# Fitting a nanobody to acetolactate synthase

Look first at a leucine on one strand of our target, acetolactate synthase from Endozoicomonas. It sits beside a tyrosine, forming a hydrophobic patch with a glutamate and an arginine nearby.

Here is the target: MSSSQQSPKTNYSLTIQCHKKPEVMERLLRVVRHRGFDLESCSMSSSECGKMVSADLDVCSERPIEMLTSQIEKLYDVLYVRQPMAANTMTQESIF

And here is our starting nanobody: EVQLVESGGGLVQAGGSLRLSCVASGIISSNDAMAWYRQPPGNERDWVATINRHGLKYADSVKGRFTVSRDNAKNTLYLQMNSLEPEDTATYYCWDFRNEIWGQGTLVTVSS

The predicted pose of the binder on its target:
């Protein structure tokens, strides 16, 4: 089949800690789309102090994840972005 | 492991200033996100300010009055609090996002 006609994409899981604001998820998703990442899933839950939310995003793109995470980190209501986990980085060797 | 120790709290009159310190026992880099939170008596812990590699962020209630800074050589996060008001009365906590640890807290009491 014609899988070679499109650049390979990588799946990433992101965990983002934000202020609990009505618009914060909209802003996150806008950045995802603007940076050319496909959104595969998203969820939001309250964090420890009740004033923050944790957003879990699964995204997919051929672009480097840093193009997305660096822009997410600049959003005013974003407090912390955990290091992304790539779904396709598994190899026969462990990476330290 | 990282341990956080806050200090600098005390009793101050409204309009006054205090400087809080949070000393880490482990390695803190300029890229690590850290924050100040506060817990007023009988209330939930509220976010005050965050420092990360892209800059500083403040809660609206403290913007313009509080300043966060970091001294990486001393592994210390600071909170300069000016123009203190009675509603700033709280136990102030330091938080390290990477390690998900709290300090023990330091009490700030602002009298009218």
């Amino acid at each position: 089949m014609s899988s070679s006609q499109q650049s390979p994409k990588t799946n990433y899981s992101l965990t983002i800690q934000c202020h609990k604001k009505p618009e914060v998820m909209e802003r996150l998703l806008r950045v995802v789309r603007h940076r050319g990442f496909d959104l595969e899933s998203c969820s939001m839950s309250s964090s420890e102090c009740g004033k923050m939310v944790s957003a879990d995003l699964d995204v997919c793109s051929e672009r480097p994840i840093e193009m997305l995470t660096s822009q997410i980190e600049k959003l005013y209501d974003v407090l912390y972005v955990r290091q992304p986990m790539a779904a396709n980085t598994m190899t026969q060797e462990s990476i330290f | 492991e990282v341990q956080l120790v806050e200090s600098g709290g005390g009793l101050v009159q409204a309009g006054g200033s205090l400087r809080l310190s949070c000393v880490a026992s482990g390695i803190i880099s300029s890229n690590d996100a850290m924050a100040w939170y506060r817990q007023p008596p009988g209330n939930e812990r509220d976010w005050v300010a965050t420092i990360n590699r892209h800059g500083l962020k403040y809660a609206d209630s403290v913007k313009g009055r509080f300043t966060v800074s970091r001294d990486n050589a001393k592994n210390t996060l600071y909170l300069q609090m000016n123009s203190l008001e009675p509603e700033d009365t709280a136990t102030y906590y330091c938080w390290d996002f990477r390690n998900e640890i709290w300090g023990q807290g330091t009490l700030v009491t602002v009298s009218s």

Every structure and outcome here is a computed prediction, untested by experiment. Numbering runs sequentially along each chain, with no antibody scheme.

At the start, the binder's Trp47 and Phe97 rest against that leucine, Leu79. Binder His54 hydrogen-bonds to target Glu73, and binder Glu100 pairs with target Arg82. Each variant is made from the best design so far, the parent sequence.

## Phe97→His + Arg98→Lys + Glu100→Phe

These CDR3 edits are predicted to weaken binding. In the parent, Phe97 lies against target Gln17, Leu79 and Tyr80, while Arg98 only grazes the surface. Histidine is more polar than phenylalanine, and Phe100 cannot form a salt bridge with target Arg82. Either could matter, but the variant cannot be placed reliably.

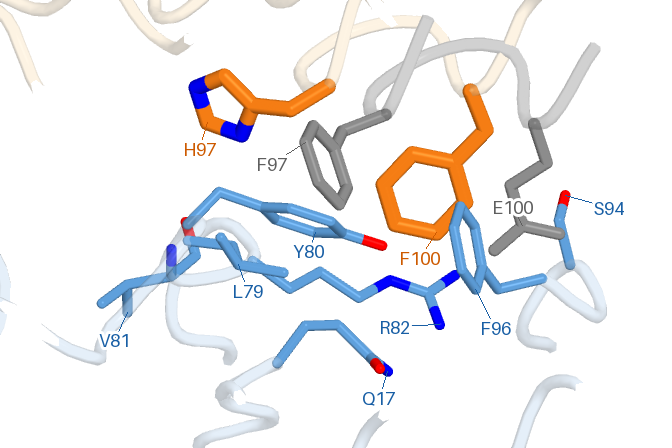
Phe97→His and Glu100→Phe, with old side chains gray, new ones orange, and target residues, including Leu79, Tyr80 and Arg82, blue. Here and below, any dashes link polar atoms that lie close in one sampled model; the text goes by what most predictions agree on, which may be fewer bonds.

## Tyr58→His + Phe97→Ser + Glu100→Gln

This variant also scores below the parent sequence, and its placement is uncertain. Tyr58 in CDR2 bonds to target Tyr76 through its own backbone, which histidine could in principle preserve. Likelier costs are the missing ring at binder position 97 and the missing charge at 100.

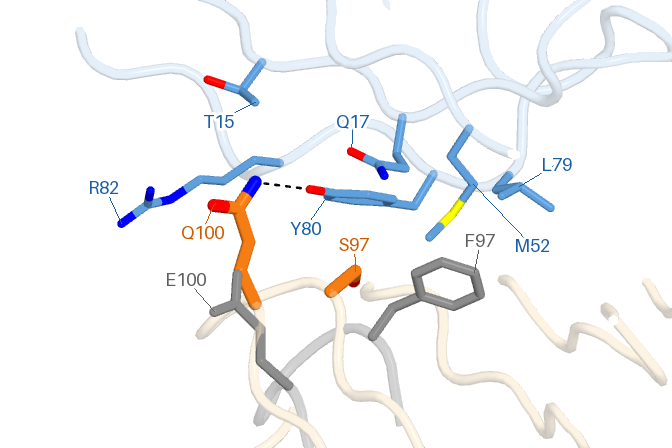
Phe97→Ser and Glu100→Gln beside target Leu79, Tyr80 and Arg82.

## Ala33→Leu + Lys57→Asn + Phe97→Ala

Together, these edits are predicted to destabilize the complex. Ala33 in CDR1 nestles against target Tyr80, and Lys57 in CDR2 hydrogen-bonds to the backbone of target Leu75 and Val78. With no dependable new structure, we can only suspect that leucine crowds, asparagine falls short, or alanine leaves the patch uncovered.

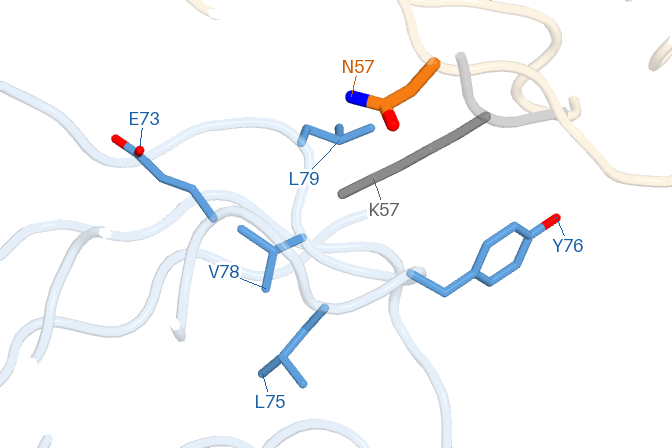
Lys57→Asn near target Leu75, Tyr76 and Val78.

## Arg53→Phe + Tyr58→Asp + Phe97→Leu

Here binding is predicted to diminish. Arg53 in CDR2 only brushes target Glu73, so it has little contact to lose. Leu97 stays hydrophobic but lacks a flat face for target Leu79 and Tyr80, while Asp58 introduces a charge. No clear arrangement emerges to separate these effects.

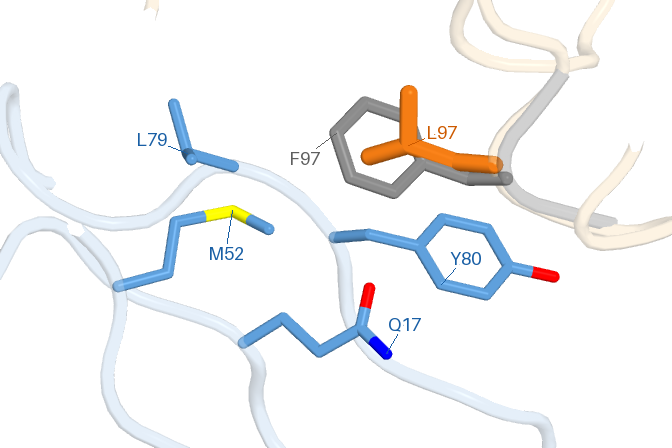
Phe97→Leu, laid onto the parent's pose, with target Gln17, Leu79 and Tyr80.

## Arg53→Pro + Lys57→Phe + Glu100→Asp

This combination scores below the parent sequence. Phenylalanine cannot donate lysine's hydrogen bonds to the target backbone, and aspartate has less reach toward target Arg82. Both explanations are inferences, since the variant's position is unresolved.

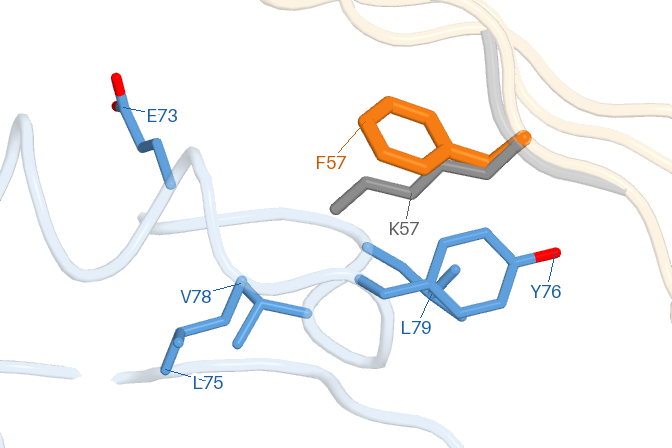
Lys57→Phe, overlaid on the parent's pose, with target Leu75 and Val78.

## Asn52→Asp + Tyr58→Trp + Phe97→Glu

Weaker binding is predicted again, so our parent is still the starting sequence. Asn52 in CDR2 lightly touches target Glu73 and Leu79. The new contacts are uncertain, but Asp52 might repel that glutamate, and Glu97 would bring a charge onto the hydrophobic patch.

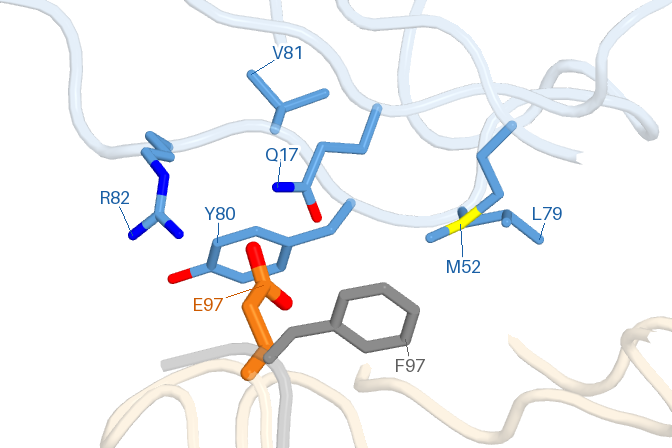
Phe97→Glu, superimposed on the parent's pose, with target Leu79 and Tyr80.

## Asn31→His + His54→Ser + Phe97→Tyr

These edits are predicted to strengthen binding, and the variant becomes the parent sequence. Tyr97 keeps a ring against target Leu79 and Tyr80, gives up target Gln17, and bonds through its backbone to target Arg82. Ser54 now hydrogen-bonds to the backbone of target Glu73, while position 31 in CDR1 has no steady contact before or after.

Elsewhere, binder Trp47 gains contact with target Met52, and binder Asn52 bonds to the backbone of target Leu79. We cannot credit any one edit.

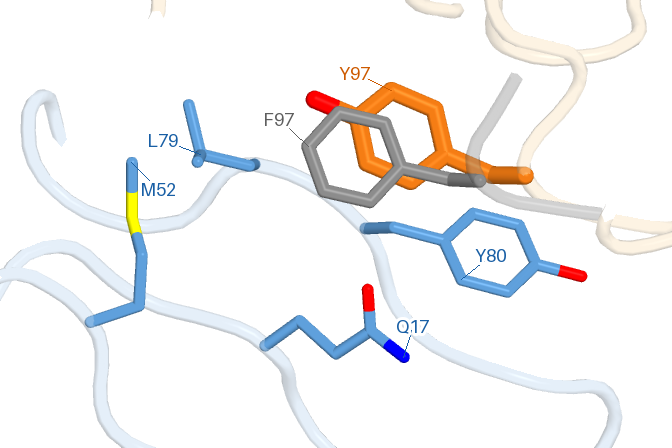
Phe97→Tyr among target Gln17, Met52, Leu79 and Tyr80.

## Ala33→Trp + Lys57→Met + Tyr97→Met

This variant scores far below the new parent and has no trustworthy placement. By now Lys57 bonds to the target backbone at Glu73, Leu75 and Val78, which methionine's side chain cannot do. Added bulk at binder position 33 and the lost ring at 97 may also disturb packing around target Tyr80.

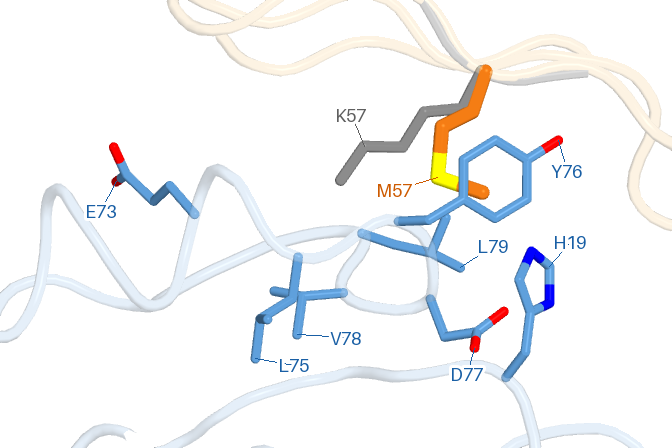
Lys57→Met, laid onto the parent's pose, with target Glu73, Leu75 and Val78.

## Gly55→Ala

This single CDR2 edit is predicted to boost binding greatly, and we carry it forward. Glycine has no steady contact, and alanine merely skims target Glu73 and Lys74, so consider the neighbours. Binder Asn52 now presses against Glu73 and bonds to its backbone, while binder Ser54 switches from that backbone to the glutamate's side chain.

Alanine restricts backbone freedom, so it may hold the loop in a shape suited to the target helix. The gain comes even though binder Trp47 loses target Met52, and binder Tyr97 loses its bond to target Arg82.

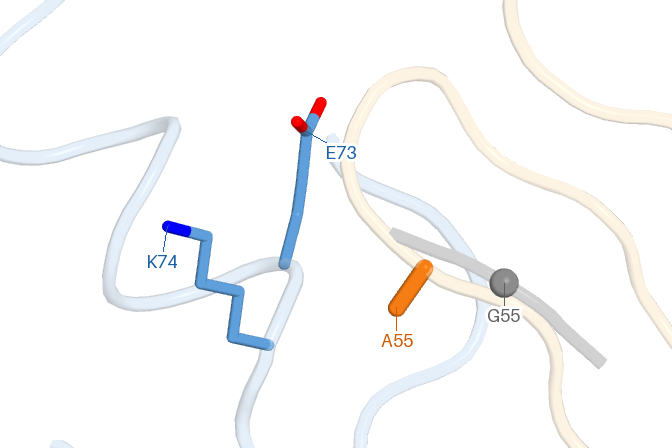
Gly55→Ala beside target Glu73 and Lys74.

## Arg53→Pro

Proline here leaves predicted binding about the same, and the parent stays. Its ring sits against target Glu73, which arginine only brushes. The loop evidently accommodates proline, but the extra contact brings no clear benefit.

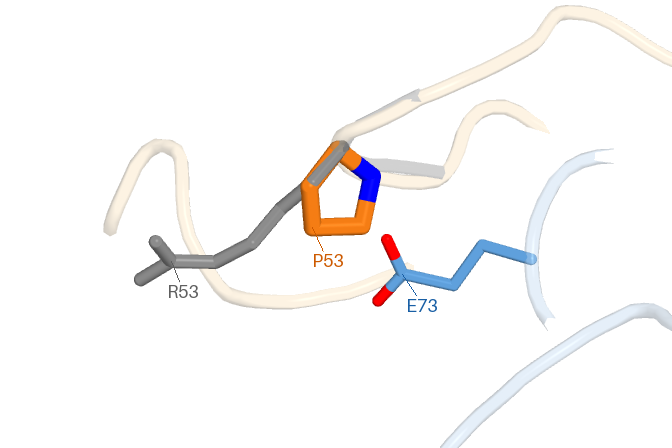
Arg53→Pro next to target Glu73.

## Arg53→Ser + Ser54→His + Ala55→Gly

These edits are predicted to destabilize the complex severely. Position 53 still grazes target Glu73, and His54 still bonds to it. Binder Asn52, however, loses both its packing and its hydrogen bond there, while binder Tyr97 regains its bond to target Arg82. Much of the alanine's effect is thus reversed, which suggests the returning glycine as a cause.

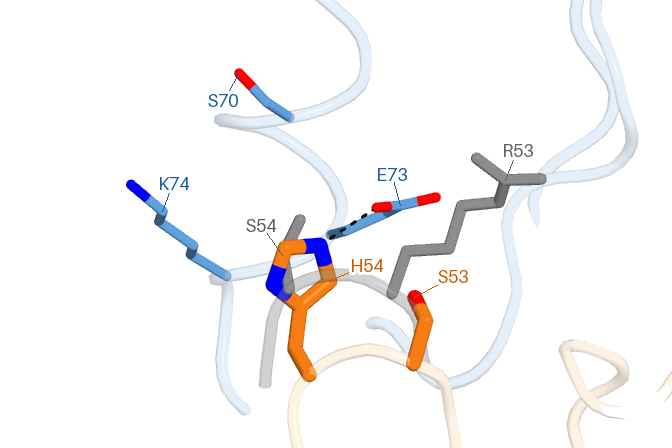
Ser54→His and Arg53→Ser with target Ser70, Glu73 and Lys74.

## Met34→Leu + Arg53→Pro + Arg98→Ser

This variant scores above the parent sequence and replaces it. Pro53 again settles against target Glu73, though alone it makes little difference. Ser98 keeps the backbone bond that Arg98 makes to target Arg82, and position 34 in CDR1 has no steady contact either way. Removing a positive charge near Arg82 might help, but the contacts do not explain the gain.

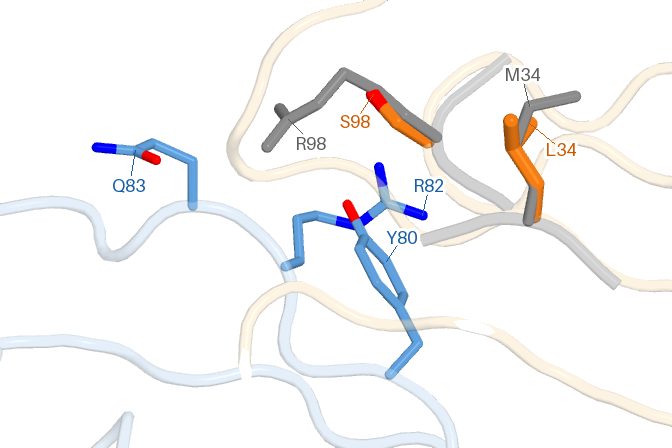
Arg98→Ser and Met34→Leu with target Tyr80, Arg82 and Gln83.

## Pro53→Gly + Tyr97→Asn + Ser98→Ile

Binding is predicted to weaken sharply with these edits, and no reliable complex emerges. Asn97 removes the ring covering target Leu79 and Tyr80. Gly53 may loosen the loop beside target Glu73, and branched Ile98 may disturb the backbone bond to target Arg82.

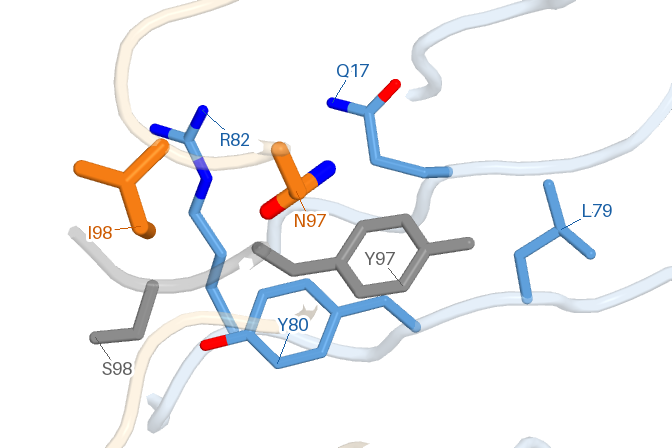
Tyr97→Asn and Ser98→Ile near target Leu79, Tyr80 and Arg82.

## Thr50→Lys

On its own, this CDR2 edit is predicted to diminish binding greatly. Compact Thr50 sits against target Leu79. A long, charged lysine probably fits poorly against that hydrophobic side chain, although its actual contacts cannot be assigned.

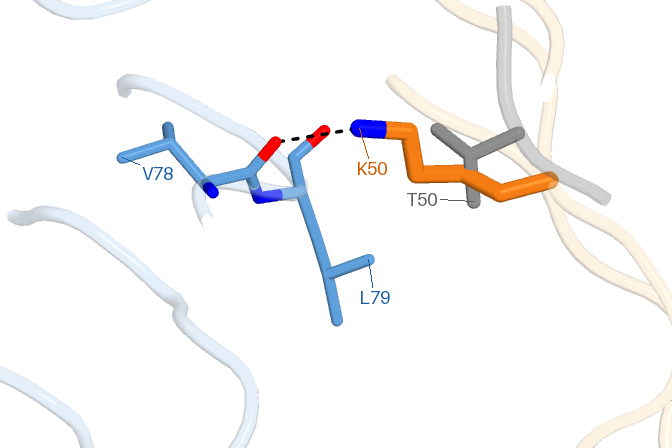
Thr50→Lys beside target Val78 and Leu79.

## His31→Asn

Restoring asparagine scores about level with the parent sequence, so histidine stays. His31 now leans on target Gln83, whereas Asn31 makes only glancing contact with target Tyr80 and Gln83. That packing appears to contribute little.

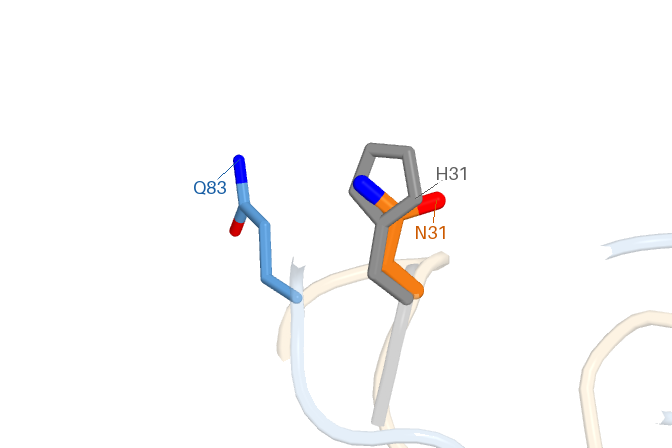
His31→Asn beside target Gln83.

## Asp32→Gly + Asn52→Ser + Ser98→Arg

This trio scores far below the parent, with no settled binding geometry. Asp32 in CDR1 scarcely reaches target Tyr80, and Arg98 is present in earlier parents. Suspicion therefore falls on Ser52, which may be too short to bridge the backbones of target Glu73 and Leu79, though all three edits could contribute.

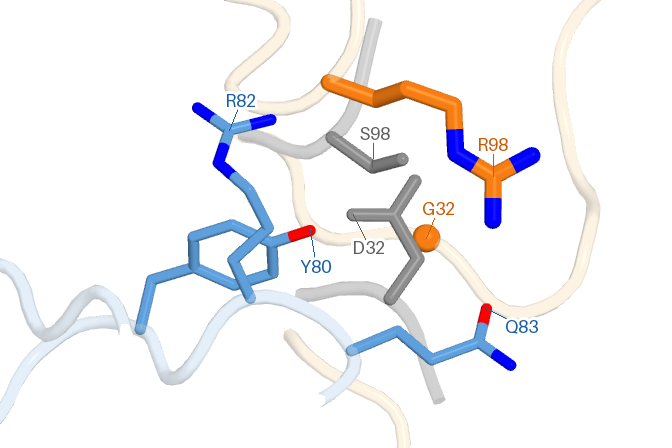
Ser98→Arg and Asp32→Gly with target Tyr80, Arg82 and Gln83.

## Asn52→Leu

This lone edit is predicted to destabilize the complex greatly, so the parent stands. Leucine is close to asparagine in size, but its side chain cannot hydrogen-bond to the backbone of target Glu73 or Leu79. Although the variant's placement is uncertain, the result suggests that the amide matters.

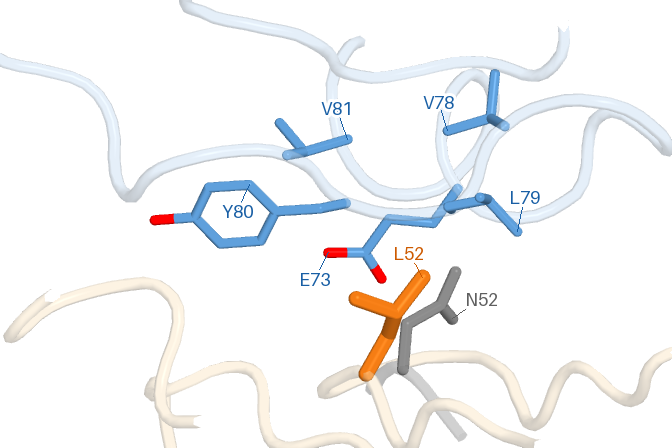
Asn52→Leu among target Glu73, Val78 and Leu79.

## What this target wants

The best design carries Asn31→His + Met34→Leu + Arg53→Pro + His54→Ser + Gly55→Ala + Phe97→Tyr + Arg98→Ser. It scores far above the start, with a confidently predicted interface.

Its sequence is: EVQLVESGGGLVQAGGSLRLSCVASGIISSHDALAWYRQPPGNERDWVATINPSALKYADSVKGRFTVSRDNAKNTLYLQMNSLEPEDTATYYCWDYSNEIWGQGTLVTVSS

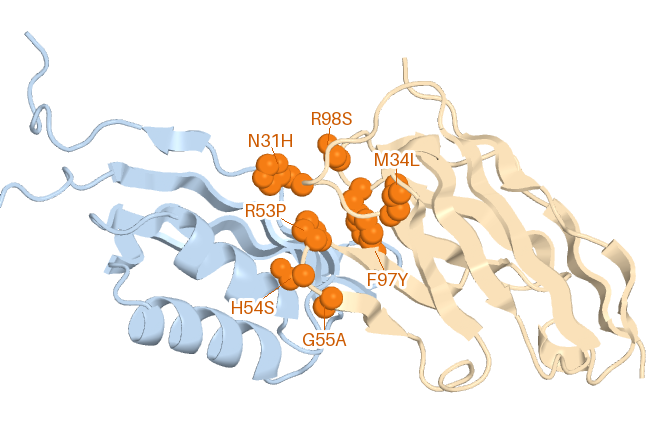
The final complex, with the target pale blue, the binder pale orange, and side chains that differ from the start as orange spheres.

The predictions favor a CDR2 that hydrogen-bonds to the target's exposed backbone. That means an asparagine at binder position 52, bridging target Glu73 and Leu79, and a lysine at 57, reaching target Glu73, Leu75 and Val78. Between them, binder Ser54 engages the glutamate's side chain, and alanine at 55 gives the clearest gain from a single edit.

Over target Leu79 and Tyr80, they favor an aromatic ring at binder position 97, alongside Trp47 and the compact Ala33 and Thr50. Target Arg82 is met by binder Glu100 and the backbone of Ser98. In the framework, Glu44 pairs with target Lys51 and Lys63 bonds to target Tyr76, though no edit tests either.

In the binder, the predictions argue most directly against lysine at 50, leucine at 52 and glycine at 55. They also discourage enlarging Ala33 or giving up Lys57, Glu100 or the ring at 97, although that evidence comes only from combined edits.